Target, a DUF86 domain-containing protein from Cyanophyceae: MQNNDRDTASLWDMLRAIQHIQEFTSGLTETGYLDSLLIQRAVERELEILGEAARRVSTEFQQAHPEIDWRNTIGLRNVIAHRYDQVDQEIVWRIVVSVLPTLREQLESLIQER

Starting design, a 69-residue minibinder: SEKKEYKIVLIEISIYLLKFLIEELKEAIEELASGEGEDEEEIIEKIEDLIEEIKEAIENLIEIIKAED

Backbone model:
């Protein structure tokens, strides 16, 4: 029941997805993001990858690290997978600018502890 | 502050996900009421699962609201 190799790999997958999103949106404004279907689709795919990786993290690890919002991270993937044409891109933009930087720092810290 | 904005956005996300689950529940109830499509037993199970997910989503939202920096 150890959370070593599998959890560490999943944390790395989460971190890489966030890094991709930040690269894709670098230098954009909200208007620039809302006007770019290409970037929106790329961000959506990375958010799906992020949520799938989060789901693979063990329950024990998630419970030990409640500072990460595991439910919302996993749940957002479900919305994107089921409602592509109904995803609220203003919400996605707020996630990118206001949530992902904190989540990235949290993941970096957890990975460094290993 | 960035900490306050972060919490506000987490609440926004939680509400957005809750709305998604409620819409899924509404659609399942409409399917059951129409008598079309799938086996009623499967639809009822789906409704029960959605209700449990909604309860858990509300609990998560409350935890976010209560959380300190």
């Amino acid at each position: 029941m150890q959370n070593n190799d599998r959890d560490t790999a999943s944390l790395w997958d989460m971190l890489r997805a966030i890094q991709h999103i930040q690269e894709f949106t670098s230098g954009l404004t909200e208007t620039g993001y809302l006007d770019s279907l290409l970037i929106q689709r790329a961000v959506e795919r990375e958010l799906e990858i992020l949520g799938e990786a989060a789901r693979r993290v063990s329950t024990e690890f998630q419970q030990a690290h409640p500072e990460i919002d595991w439910r919302n991270t996993i749940g957002l993937r479900n919305v994107i997978a089921h409602r592509y044409d109904q995803v609220d891109q203003e919400i996605v933009w707020r996630i990118v600018v206001s949530v992902l930087p904190t989540l990235r720092e949290q993941l970096e810290s957890l990975i460094q502890e290993r | 502050s960035e900490k306050k904005e972060y919490k506000i956005v987490l609440i926004e996300i939680s509400i957005y996900l809750l709305k998604f689950l409620i819409e899924e529940l509404k659609e399942a109830i409409e399917e059951l009421a129409s008598g079309e499509g799938e086996d009623e037993e499967e639809i009822i199970e789906k409704i029960e699962d959605l209700i449990e997910e909604i309860k858990e989503a509300i609990e998560n939202l409350i935890e976010i609201i209560k959380a300190e920096d």

The site is mostly helical, with hydrophobic target residues L76, V79, I91, I95 and V99 among polar ones such as R71, N72, H82 and R94. Loops supply D69, R83 and D88. The binder lays helix 1 along this surface, while helix 2 reaches the target's D69 and R71.

All structures and outcomes here are computed predictions; nothing has been measured. Each trial edits the baseline, the best design so far.

Trial 1 examines E56Q. Predicted binding is essentially unaffected. This helix 2 residue trades its salt bridge with target R71 for a hydrogen bond and keeps its packing, so a neutral partner appears sufficient. The edit is not kept.

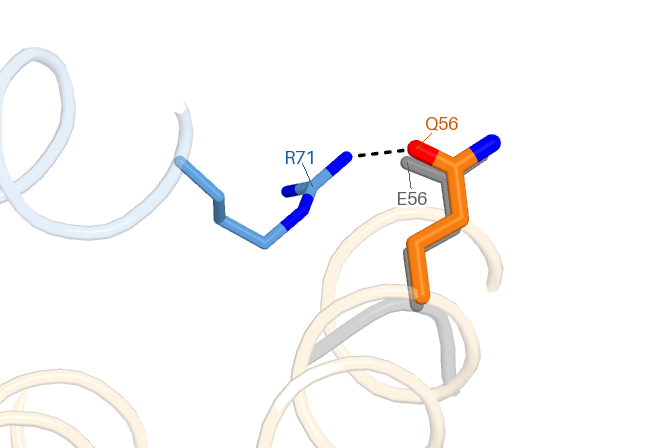
E56Q beside target R71, with the old side chain gray, the new one orange and the target's residues blue. In every panel, a dashed line is a polar contact in that particular model; some don't hold up in repeat predictions, and the text doesn't count them.

In trial 2, Y16F weakens predicted binding and is dropped. The helix 1 ring still rests against target V79 and I91, but without its hydroxyl it cannot hydrogen-bond to the D88 backbone, a likely cause of the loss. Binder N60 also loses its hydrogen bond to target D69.

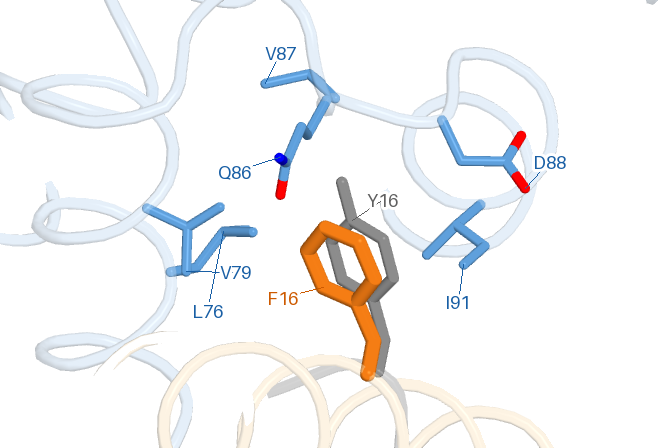
Y16F among target L76, V79, D88 and I91.

If E24Y is made, as in trial 3, the binder is expected to bind about equally well. On helix 1, a salt bridge to target R83 gives way to packing against H82, perhaps an even exchange. The baseline stands.

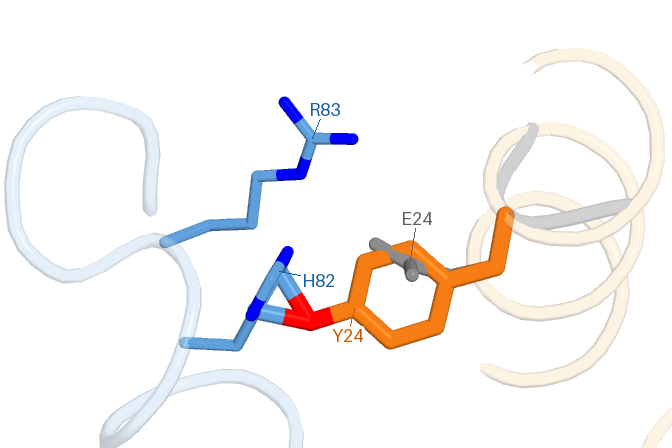
E24Y with target H82 and R83.

Trial 4 sets variant E27Y against the target: no real change in predicted affinity. This helix 1 glutamate also pairs with target R83, whereas the tyrosine finds no lasting partner, so the salt bridge seems dispensable. The edit is not kept.

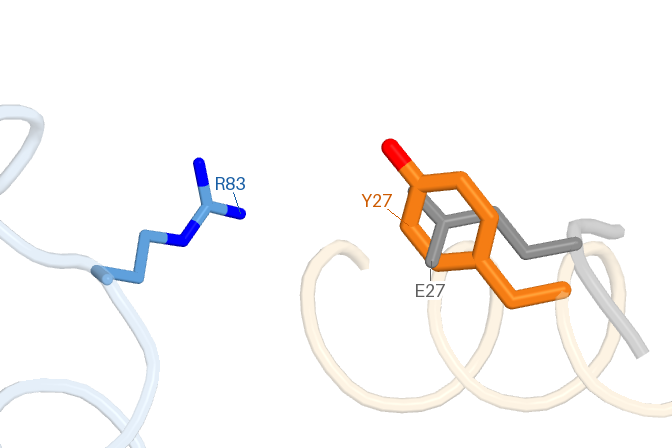
E27Y with target R83.

Trial 5 examines Y6I, V9L and F20V, all on helix 1. Predicted binding is greatly diminished, and they are dropped. In the baseline, binder Y6 and V9 meet target V99, while binder F20 covers target V79, H82 and R83. The variant cannot be placed reliably. Removing aromatic rings may cost packing, but no single edit can be blamed.

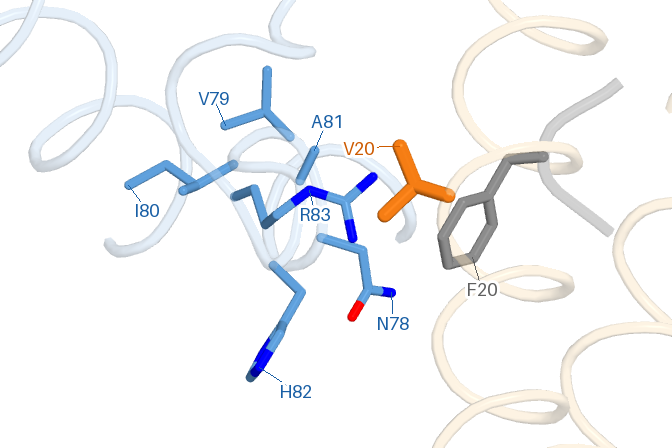
F20V with target V79, H82 and R83.

In trial 6, E5N, E27Q and A57E sharply weaken predicted binding and are discarded. Binder N5 gains a hydrogen bond to target S98, and E57 on helix 2 a salt bridge to target R71. Meanwhile, binder Q27 only grazes target R83, and binder S14 loses its hydrogen bond to target N72. These exchanges do not explain so large a loss.

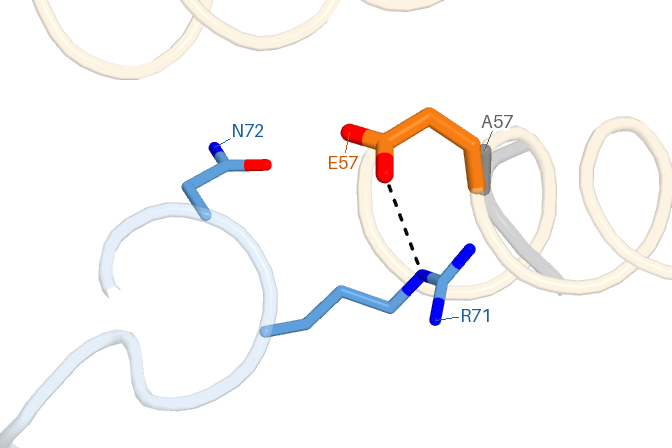
A57E with target R71 and N72.

If F20L is made, as in trial 7, modelled binding stays about the same. Leucine keeps the contact with target V79 and exchanges H82 and R83 for Q86, whose backbone gains a hydrogen bond from binder Y16. Binder Y16 and L17 both leave target V79. A ring seems optional at position 20, but the baseline stands.

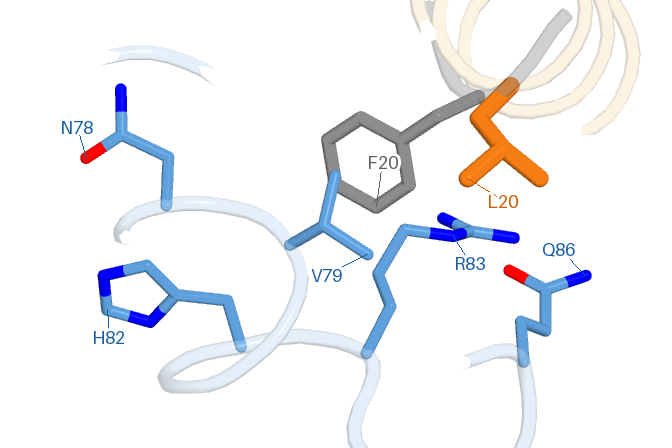
F20L with target V79, H82, R83 and Q86.

Trial 8 sets variant S14A, L17N, N60E against the target: a loss in predicted affinity. On helix 1, N17 hydrogen-bonds to target N72 and N78 but gives up leucine's packing against L76 and V79, while A14 loses serine's bond to target N72. On helix 2, E60 pairs with target R71 but puts a negative charge near D69. Binder Y16 also lets go of target D88. Lost packing and repulsion may both contribute, and nothing is kept.

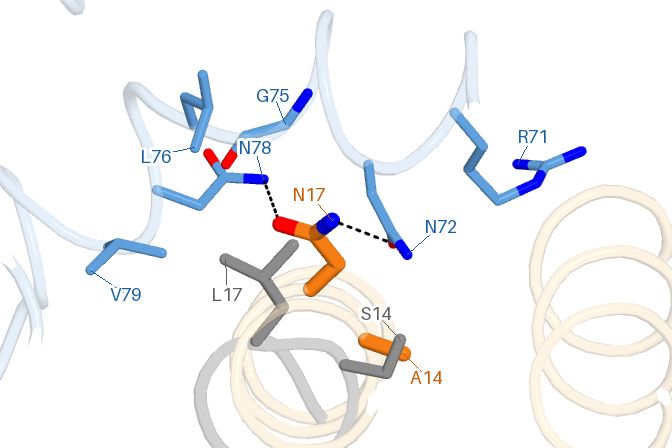
L17N and S14A with target N72, L76, N78 and V79.

Trial 9 examines Y6K, F20N and N60E. Computed binding is greatly diminished, and the set is dropped. Binder positions 6, 9 and 10 all lose their packing against target V99. Binder N20 leaves the ring's former partners for target A81 and the N78 backbone, and binder E60 again approaches target D69. Polar residues plausibly loosen both hydrophobic contact areas of helix 1.

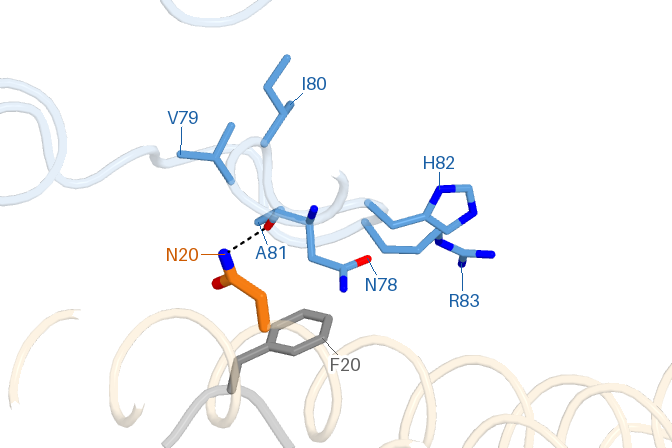
F20N with target N78, V79, A81 and H82.

In trial 10, V9L and E53R severely weaken predicted binding and are discarded. No dependable bound arrangement emerges. In the baseline, binder V9 nestles against target R94, S98 and V99, and E53 on helix 2 brushes target R71. Leucine might crowd the first spot, or arginine be repelled at the second.

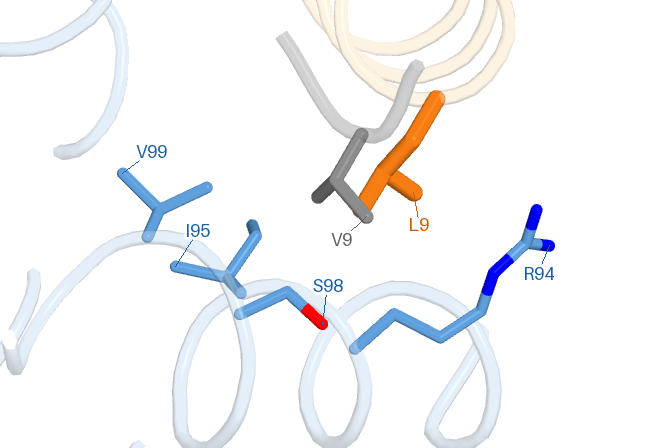
V9L with target R94, I95, S98 and V99.

If Y16E, L17N and F20N are made, as in trial 11, the binder is expected to bind far worse. All the original side chains lie against target V79, and with polar replacements the binder's placement becomes uncertain. Stripping this hydrophobic cluster is the likely cause. The baseline stands.

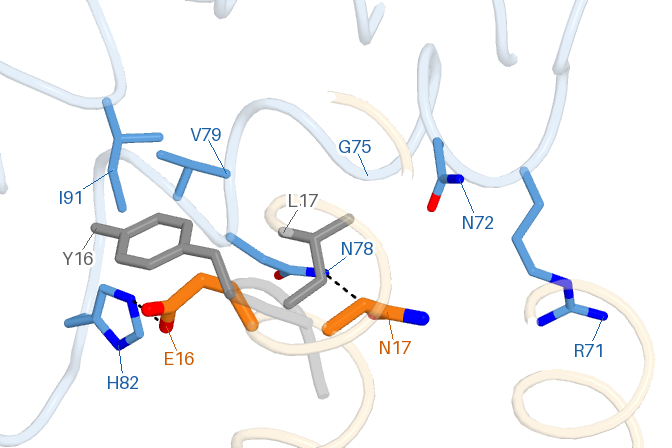
Y16E and L17N with target N72, G75, V79 and I91.

Trial 12 sets variant F20Y, E53D, N60H against the target: a gain in predicted affinity. Binder Y20 preserves the packing against target V79, H82 and R83 and adds a hydrogen bond to H82. Where binder E53 hardly reaches target R71, D53 forms a salt bridge and a backbone hydrogen bond. Binder H60 retains the hydrogen bond to target D69 and now packs against it too. Any of these could help, and all three enter the baseline.

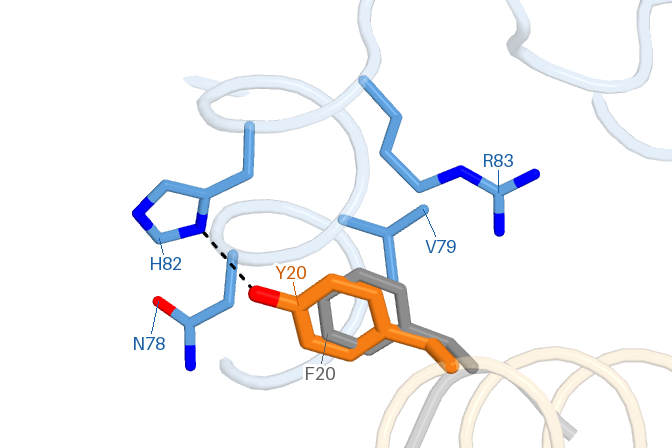
F20Y with target V79, H82 and R83.

Trial 13 examines Y6I and V9P. Predicted binding is diminished, and neither is kept. Binder I6 holds only target T102, and binder P9 only target S98, so both abandon V99. Proline also lacks a backbone NH and may disturb helix 1.

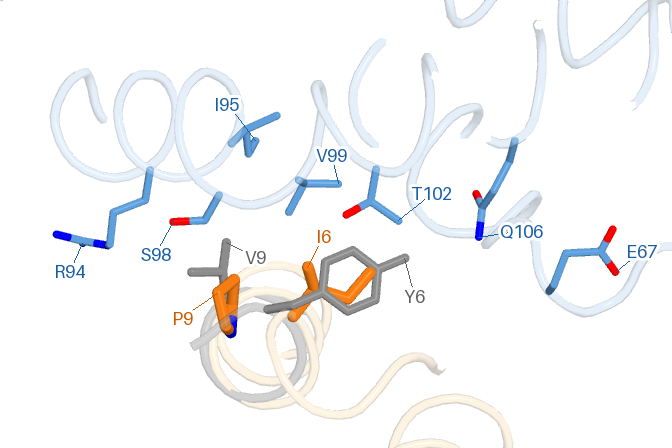
V9P and Y6I with target R94, S98, V99 and T102.

In trial 14, L17I improves predicted binding and is carried forward. Isoleucine stays against target N72, G75 and L76 while leaving V79. Binder L10 gains a backbone hydrogen bond to target N72, and binder Y16 now reaches target L76. The differently branched side chain may let the helix seat more snugly.

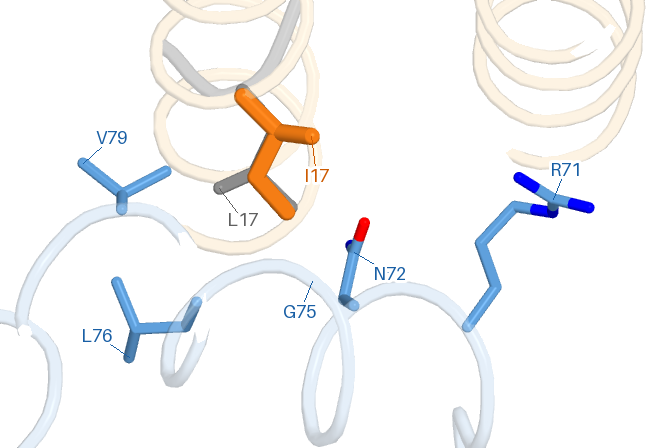
L17I with target N72, G75, L76 and V79.

If I17N is made, as in trial 15, the binder is predicted to bind worse. A hydrogen bond to target N78 replaces the packing against N72, G75 and L76, and binder Y16 also slips off target L76. The polar bond apparently cannot repay the lost hydrophobic contact. The baseline keeps I17.

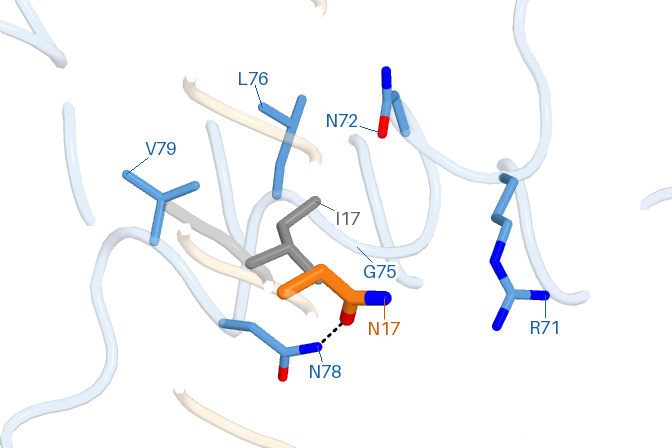
I17N with target N72, G75, L76 and N78.

Trial 16 sets variant S14A, A57G against the target: a gain in computed affinity. Binder A14 gives up the hydrogen bond to target N72, and binder G57, like alanine, only skims target R71. Binder D53 recovers the salt bridge to target R71 seen in trial 12, while binder H60 stops packing against target D69. Smaller side chains may make room, though the contacts do not clearly explain the gain. Both edits are kept.

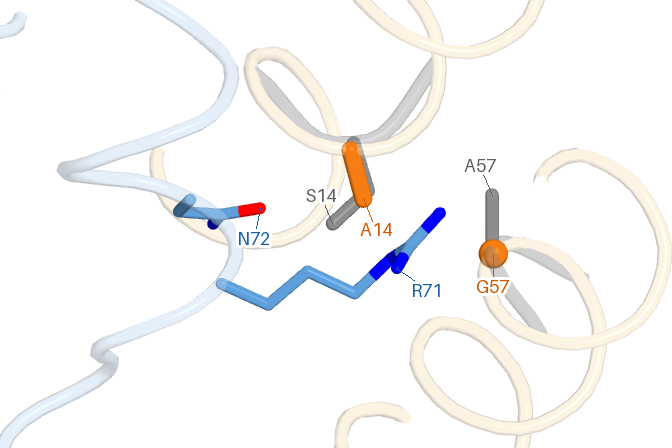
S14A and A57G with target R71 and N72.

The best design overall carries S14A, L17I, F20Y, E53D, A57G and N60H. It is predicted to bind far better than the start, with a confidently modelled interface.

Final design: SEKKEYKIVLIEIAIYILKYLIEELKEAIEELASGEGEDEEEIIEKIEDLIEDIKEGIEHLIEIIKAED

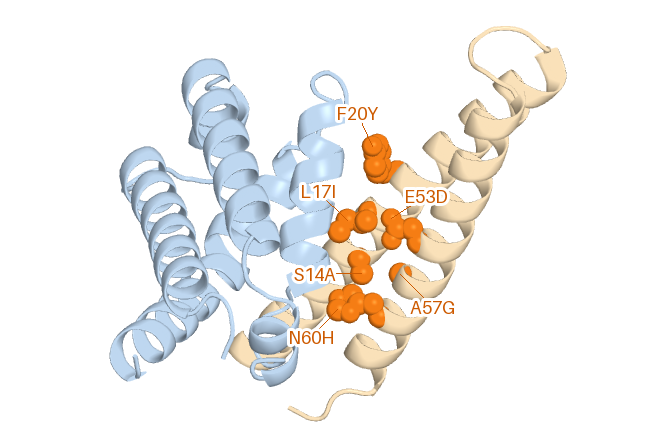
The final complex, with the target pale blue, the binder pale orange and side chains that differ from the start as orange spheres.

Against this target, the predictions favor a hydrophobic face on binder helix 1. Y6, V9, L10 and I13 cover the target's I95 and V99, while binder E12 pairs with target R94. At position 17, facing target G75 and L76, isoleucine does better than leucine or asparagine. Tyrosines at 16 and 20 combine packing with hydrogen bonds to target D88 and H82, although only the hydroxyl at 16 is tested alone.

On helix 2, the favored design offers acidic D53 and E56 to target R71, and H60 to target D69. It also has small residues at 57 and, on helix 1, at 14, which are supported only as a pair. The binder's charges at 24, 27 and 56 can each be given up with little predicted effect.

The predictions disfavor asparagine at binder position 17 and phenylalanine at 16. On the weaker evidence of combined edits, they also argue against replacing V9 or Y6, putting small or charged residues in place of the rings at 16 and 20, and setting like charges beside target D69 or R71.